The starting design was a 71-residue minibinder that lay with two helices against a lipoyl-binding domain-containing protein from an unclassified Chloroflexota bacterium.

Target sequence: MPSNGHTFFPTELYYDSATHVWVRHEGNTVTIGLDALGLESLGDMAYLSLQAVGFPAQRGESVGTVEAAKMVGDLIAPVSGAITTRNEEVLRDPGLINRDPYGEGWILQITASHWERESAELVHGAGLKAWADSEIERYRSQGWIE

Starting design: SEEEREVIVNYLRLIAFMLGAAVENAMEAAERGEPLEEALRRKLEEALENIEEAREQMLREIERIRERRRQ

The predicted pose of the binder on its target:
């Protein structure tokens, strides 16, 4: 699914409201990346460092570092689990995150240990539109987007 | 090699984690009303598929390391 808009939020995904990490849930495994709006505040990705396959994390813990044009920060686990797969294409070409954030720009897969409990803390479904509209306006007021 | 050994250990720990996570997720589904036997069957089957993929990825990583050492 191509996306040219920083205000696009695929409706099938879950979102960590504080970090703009998107989550795709497929059974016991989640795939995560950065949503297009959050990428506007980070800018173009220059460097990405990720913890190793097997690394255990609790929700809210760092699983890597992101160095981008506007900001340096941590990639935060949106759910507890262990890193299952790292996207080697993104490690080699971090700009892919910006070019295709919801497709080839995925970053990690995690085996989730508490999906049922922790997905309740994520934005999805009926609440998504209201949250997204609010975040778009906040980003606009802060000067990140037009 | 030490590099190969680290890969094996990391993936075996991941596989053990996958089994434990399946149990945890099944127990949480049961707390919400799904019969526990059905939740366990479903979550373990998903875990077995993921374990096979992890095993294959481990073997590919080991081969990559061996290729580098041959060069």
């Amino acid at each position: 699914m191509p996306s040219n808009g920083h205000t696009f939020f695929p409706t099938e995904l879950y979102y960590d409201s504080a970090t703009h990490v998107w989550v795709r849930h497929e059974g016991n495994t989640v795939t995560i990346g950065l949503d297009a709006l959050g990428l506007e505040s980070l800018g173009d990705m220059a460097y990405l460092s990720l913890q190793a396959v097997g690394f255990p994390a609790q929700r809210g813990e760092s699983v890597g570092t992101v160095e981008a044009a506007k900001m340096v920060g941590d990639l935060i686990a949106p759910v507890s689990g262990a890193i299952t797969t790292r996207n080697e294409e993104v490690l080699r070409d971090p700009g892919l995150i910006n070019r295709d954030p919801y497709g080839e720009g995925w970053i990690l897969q995690i085996t989730a240990s508490h999906w049922e409990r922790e997905s309740a803390e994520l934005v999805h479904g009926a609440g998504l539109k209201a949250w997204a509209d609010s975040e778009i306006e906040r980003y606009r007021s802060q000067g990140w987007i037009e | 090699s030490e590099e190969e050994r680290e890969v094996i250990v990391n993936y075996l720990r991941l596989i053990a984690f996958m089994l434990g996570a399946a149990v945890e997720n099944a127990m949480e589904a049961a707390e919400r009303g799904e019969p526990l036997e059905e939740a366990l069957r479903r979550k373990l089957e998903e875990a077995l598929e993921n374990i096979e993929e992890a095993r294959e990825q481990m073997l590919r990583e080991i081969e990559r390391i061996r290729e580098r050492r041959r060069q």

Along helix 1, binder Y11 packed against target V53, L14 against T84, and F17 against G81, A82, T111 and S113. Binder M18, A21, E24, N25, E28 and R32 followed the target segment from T111 to R117, which runs from a strand through a loop into a helix. From helix 2, binder K43, E46 and N50 met target N28, G27 and T29, respectively. All structures and effects described here were computed from predicted interfaces, not measured. Each trial mutated the incumbent, the best design up to that point, and was compared with it.

## Trial 1: M18H/E28N

Binder M18 packed against target T111, while E28 hydrogen-bonded to H114 and the R117 backbone and rested on E116. In the prediction, M18H/E28N seemed to hurt binding severely. No reliable pose emerged. Losing the negative charge near target R117 or placing a polar ring against T111 could have been responsible.

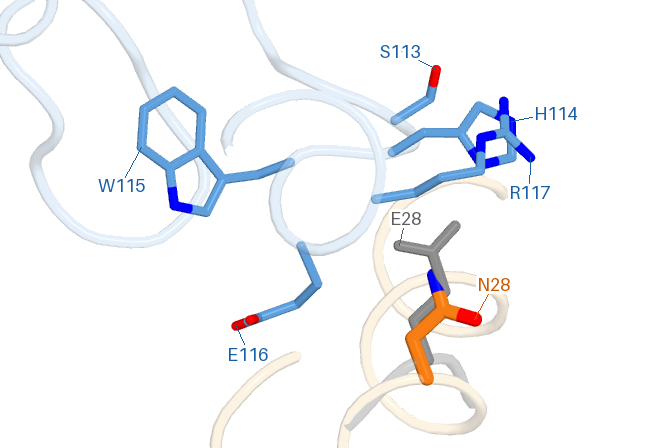
E28N near target H114, E116 and R117, overlaid on the earlier pose, with the old side chain gray, the new one orange and target residues blue. Each close-up shows one of several predicted models, with close polar atoms joined by dashes; the text counts only contacts that most of the models share.

## Trial 2: E24P/N25R

Binder E24 lay against target H114, and N25 hydrogen-bonded to the backbone of A112 and W115. E24P/N25R was predicted to be strongly affinity-reducing. The variant could not be placed with confidence. Proline probably disturbed the helix, and arginine may have been too long to replace asparagine against the target backbone.

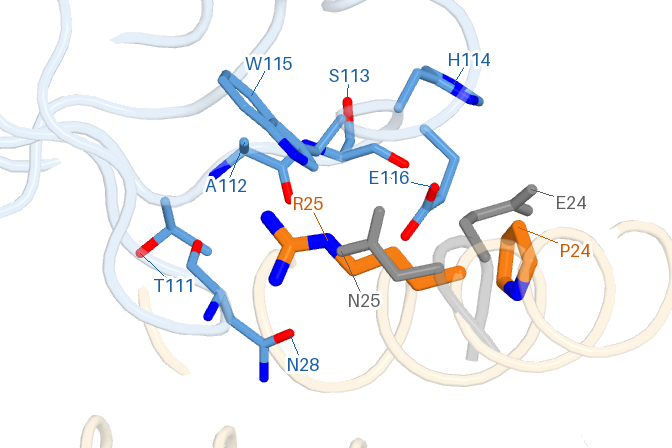
E24P/N25R beside target A112, H114 and W115, overlaid on the earlier pose.

## Trial 3: Y11F/Q57N

Binder Y11 packed against target V53, whereas Q57 only grazed T84 and T85. With Y11F/Q57N, predicted binding went down. F11 made no stable contact, N57 remained marginal, and binder E28 stopped packing against target H114. The tyrosine hydroxyl may have helped seat the ring, although its effect was not isolated.

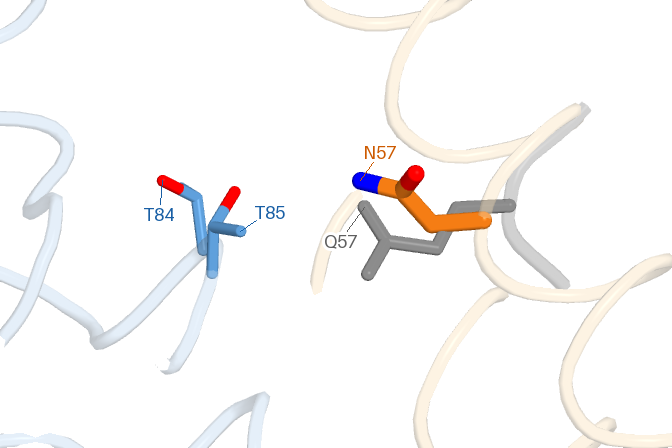
Q57N beside target T84 and T85.

## Trial 4: L14Y/Q57E

Binder L14 rested on target T84, with Q57 at the fringe of the same strand. The L14Y/Q57E variant was expected to bind much more weakly than the incumbent. Its pose was uncertain, perhaps because a tyrosine ring did not fit the space that leucine had filled.

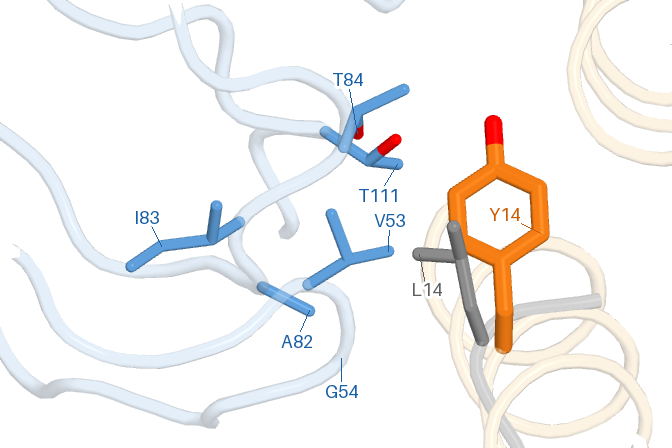
L14Y near target V53, A82 and T84, overlaid on the earlier pose.

## Trial 5: E24D/E28Q

Both binder glutamates packed against target H114, and E28 also hydrogen-bonded to it and to the R117 backbone. Against the incumbent, E24D/E28Q was computed to be worse. D24 merely brushed target S113, and Q28 kept only its packing against E116. Shortening one side chain and neutralizing the other apparently released H114.

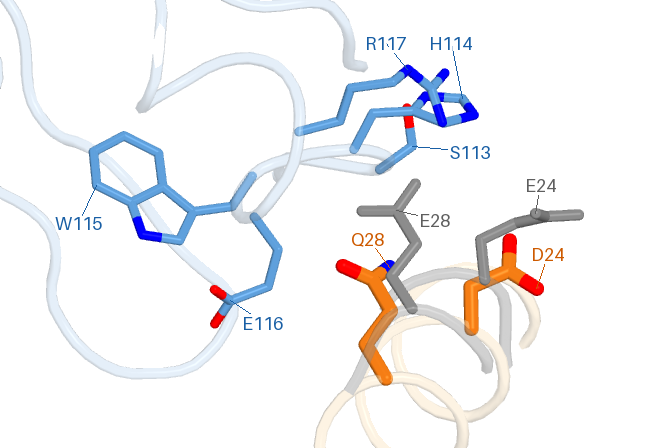
E24D/E28Q along target S113 to R117.

## Trial 6: E28D/K43R

Binder E28 engaged target H114, E116 and R117, while K43 hydrogen-bonded to target N28. In the model, E28D/K43R seemed to help binding, and it became the incumbent. D28 formed a salt bridge with target R117 and R43 another with target E116, although binder N50 lost its hydrogen bond to T29. Pairing these neighboring, opposite target charges plausibly outweighed the lost hydrogen bonds, but neither mutation could be credited alone.

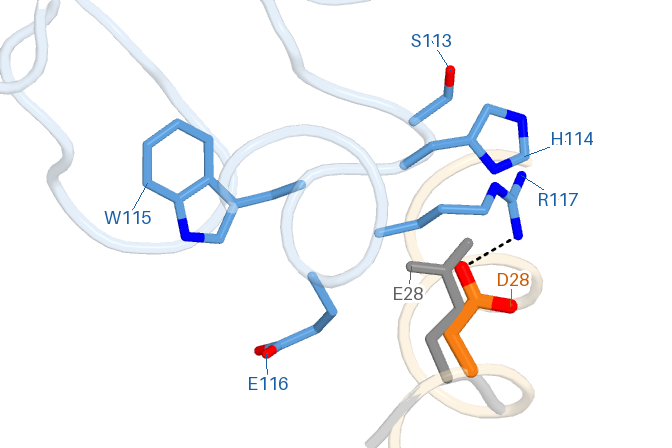
E28D beside target H114, E116 and R117.

## Trial 7: M18T/R43Q

Binder M18 still packed against target T111, and R43 was paired with E116. M18T/R43Q was predicted to be affinity-enhancing and was carried forward with D28. T18 scarcely reached T111, and Q43 exchanged the salt bridge for a hydrogen bond to target N28. Elsewhere, binder F17 gained packing against P56, E24 gained packing against S113, and D28 hydrogen-bonded to H114. The smaller threonine may have let helix 1 settle more closely, though glutamine could also have contributed.

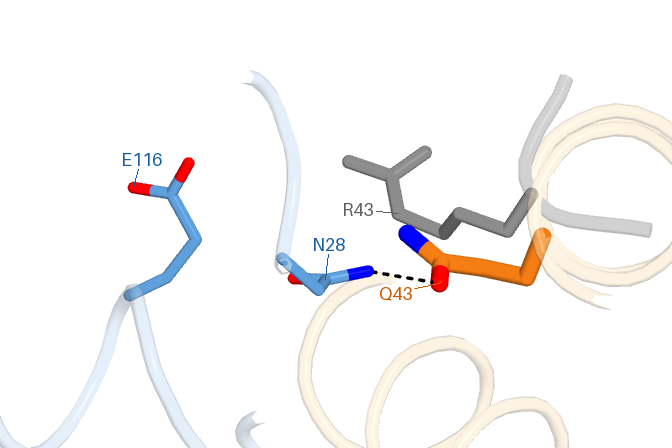
R43Q with target N28 and E116.

## Trial 8: L14Y/N25E

Binder L14 lay on target T84, while N25 hydrogen-bonded to the A112 backbone and packed against S113. With L14Y/N25E, predicted binding fell sharply. No dependable pose was found, as in the earlier trial containing Y14. Besides possible crowding by tyrosine, glutamate lacked the side-chain donor that asparagine can offer a backbone carbonyl.

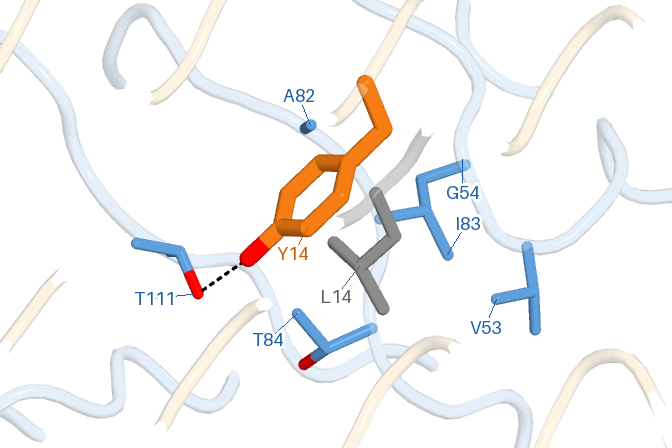
L14Y near target V53, A82 and T84.

## Trial 9: A21Y/E24Q

Binder A21 sat against target S113, and E24 against S113 and H114. The A21Y/E24Q variant was expected to bind far more weakly than the incumbent. The model could not settle on a pose. Glutamine preserved the size of E24, so the large ring replacing a closely packed methyl group was the likelier cause.

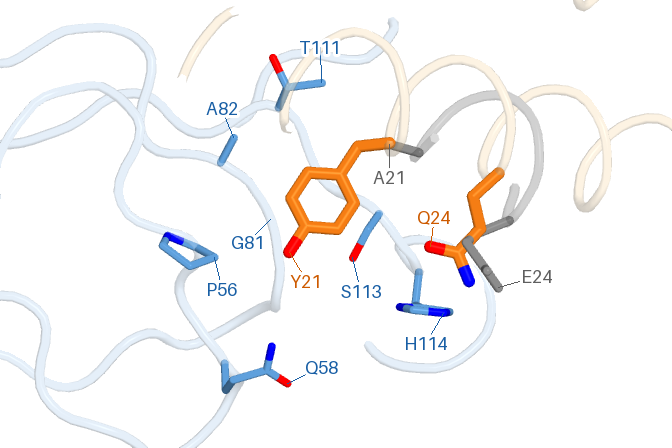
A21Y/E24Q near target S113 and H114.

## Trial 10: D28E/Q43H

Binder D28 held target H114 and R117, and Q43 hydrogen-bonded to target N28. Relative to the incumbent, D28E/Q43H was computed to be worse. Yet both new side chains kept these interactions, and binder N25 gained a hydrogen bond to target N28. Binder E24 lost its packing against S113, but the contacts did not clearly explain the decline.

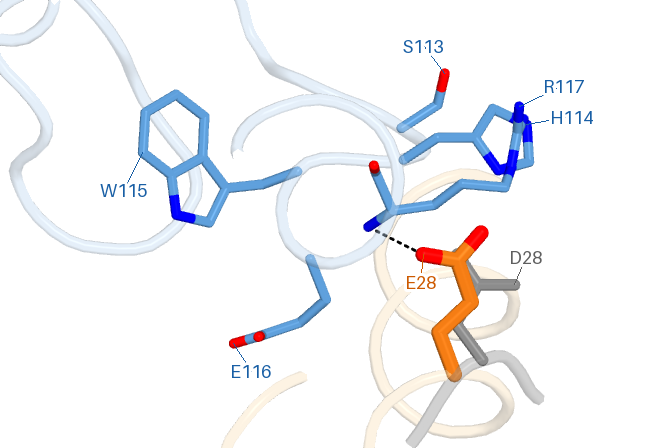
D28E beside target H114 and R117.

## Trial 11: F17Y/E24R

Binder F17 covered target P56, G81, A82 and S113, while E24 lay against S113 and H114. In the prediction, F17Y/E24R seemed to hurt binding badly. No credible pose remained. The added hydroxyl may have found no room on this closely packed patch, or the charge reversal may have been unfavorable beside H114.

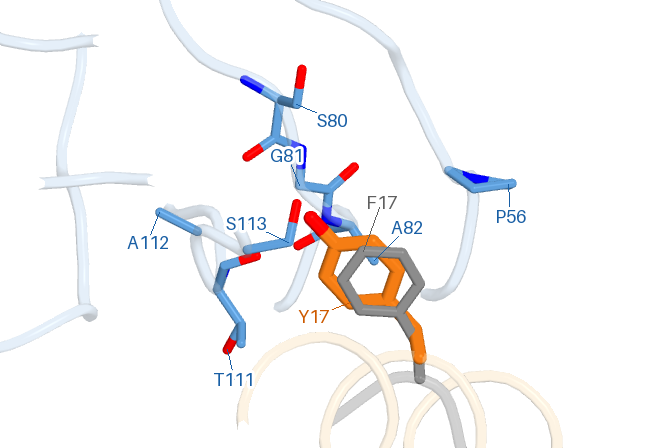
F17Y near target P56, G81, A82 and S113, overlaid on the earlier pose.

## Trial 12: E53R/Q57E

Binder E53 had no stable target contact, and Q57 only skimmed T84 and T85. E53R/Q57E was predicted to be about affinity-neutral, and the incumbent was retained. Neither new side chain engaged the target steadily, suggesting that both positions lay outside the working interface. This also pointed to L14Y as the main cause of the loss in trial 4.

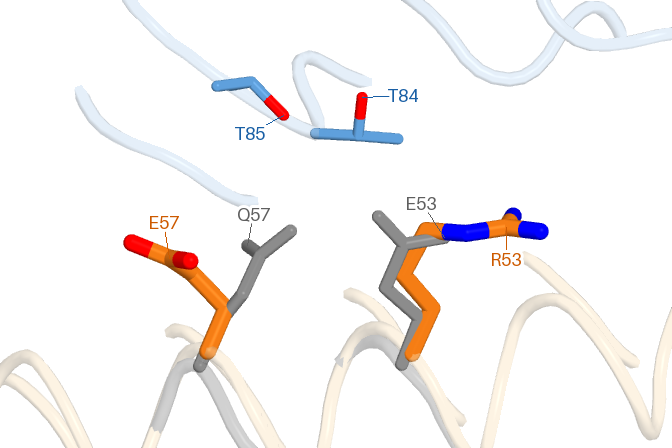
E53R/Q57E with target T84 and T85.

## Trial 13: A21L/R32M

Binder A21 packed against target S113, and R32 against E116. With A21L/R32M, predicted binding dropped steeply. The complex had no well-defined pose. Leucine may have held the helix away from S113, while methionine removed a positive charge beside the acidic E116.

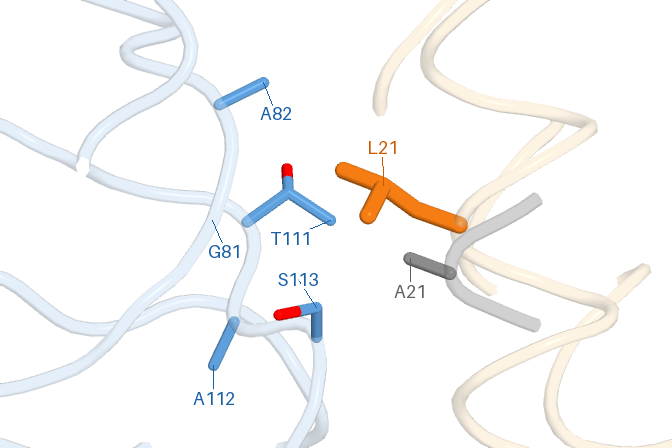
A21L near target T111, A112 and S113.

## Trial 14: F17L/D28E

Binder F17 spanned the patch around target G81 and A82, and D28 bound H114 and R117. The F17L/D28E variant was expected to bind much less well than the incumbent. Its placement was unreliable. Since E28 had been compatible with a defined pose in trial 10, the likelier cause was leucine, which lacks the broad, flat face of phenylalanine.

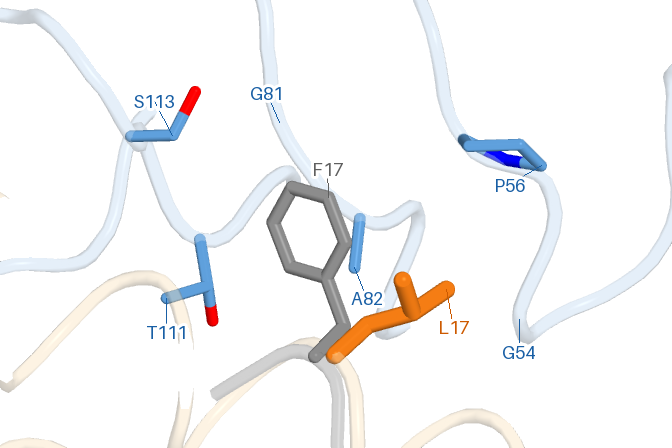
F17L near target P56, G81, A82 and S113.

## Trial 15: A21M/Q43H

Binder A21 rested on target S113, and Q43 hydrogen-bonded to target N28. Compared with the incumbent, A21M/Q43H was computed to be far worse. No trustworthy pose resulted. H43 had preserved its hydrogen bond in trial 10, suggesting that even a flexible methionine was too large for position 21.

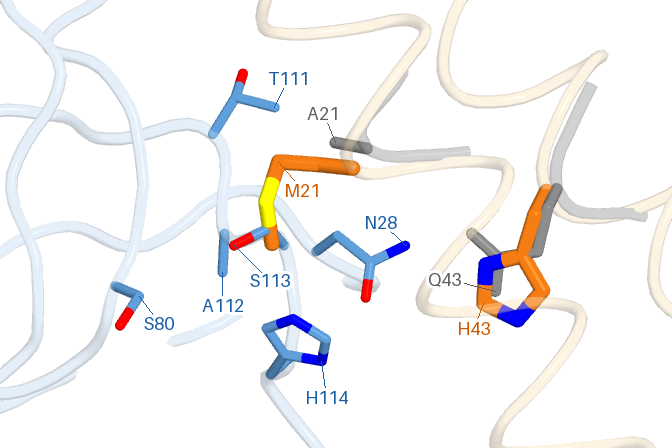
A21M/Q43H near target S113 and N28, overlaid on the earlier pose.

## Trial 16: A21G/D28E

The methyl group of binder A21 met target S113, while D28 engaged H114 and R117. In the model, A21G/D28E seemed to weaken binding greatly. The pose was again unresolved. Crowding could not explain a loss with glycine, which more probably removed useful packing and loosened the helix, with D28E perhaps adding to the cost.

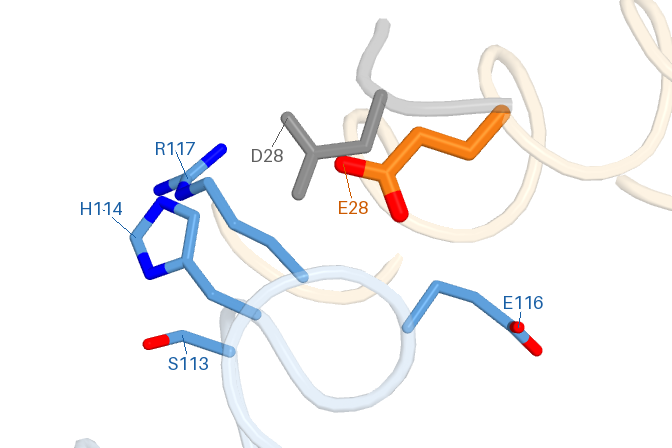
D28E near target H114, E116 and R117.

## Trial 17: A21Y/R32N

Binder A21 and R32 lay against target S113 and E116, respectively. A21Y/R32N was predicted to be strongly affinity-reducing. The binder shifted position, neither new residue held a stable contact, F17 left target G81 and S113, and E24 also left S113. The shift was consistent with tyrosine displacing the helix, although the loss of R32 may have contributed.

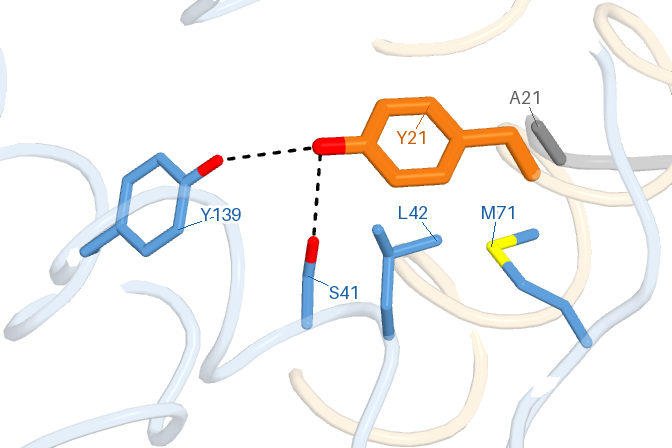
A21Y with target S41, L42, M71 and Y139, the old binder overlaid on the new pose.

## The final design and the target's preferences

The best design overall came from trial 7 and differed from the start by M18T/E28D/K43Q. Its interface was modelled with confidence, and it was predicted to bind far better than the starting design.

Final design: SEEEREVIVNYLRLIAFTLGAAVENAMDAAERGEPLEEALRRQLEEALENIEEAREQMLREIERIRERRRQ

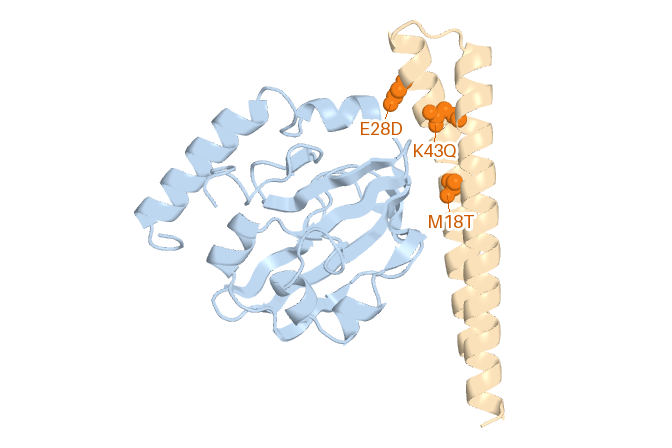
The final complex, with the target pale blue, the binder pale orange and the side chains that differ from the start as orange spheres.

Because mutations came in pairs, preferences at single positions remained inferences. The predictions favored a close-fitting nonpolar face on binder helix 1: phenylalanine at 17 over target P56, G81, A82 and S113, alanine at 21 against S113, and leucine at 14 on T84. Tyrosine at 11 met target V53, and threonine sufficed at 18.

The polar end of the interface favored binder E24 against target S113 and H114, an asparagine at 25 for the A112 backbone, a short acid at 28 for H114 and R117, and arginine at 32 beside E116. On helix 2, binder Q43 and E46 hydrogen-bonded to target N28, whereas positions 53 and 57 appeared to matter little.

The changes to avoid, according to the predictions, were larger residues or glycine at binder position 21, tyrosine at 14, tyrosine or leucine at 17, proline within helix 1, charged replacements for N25, and loss of the negative charge at 28.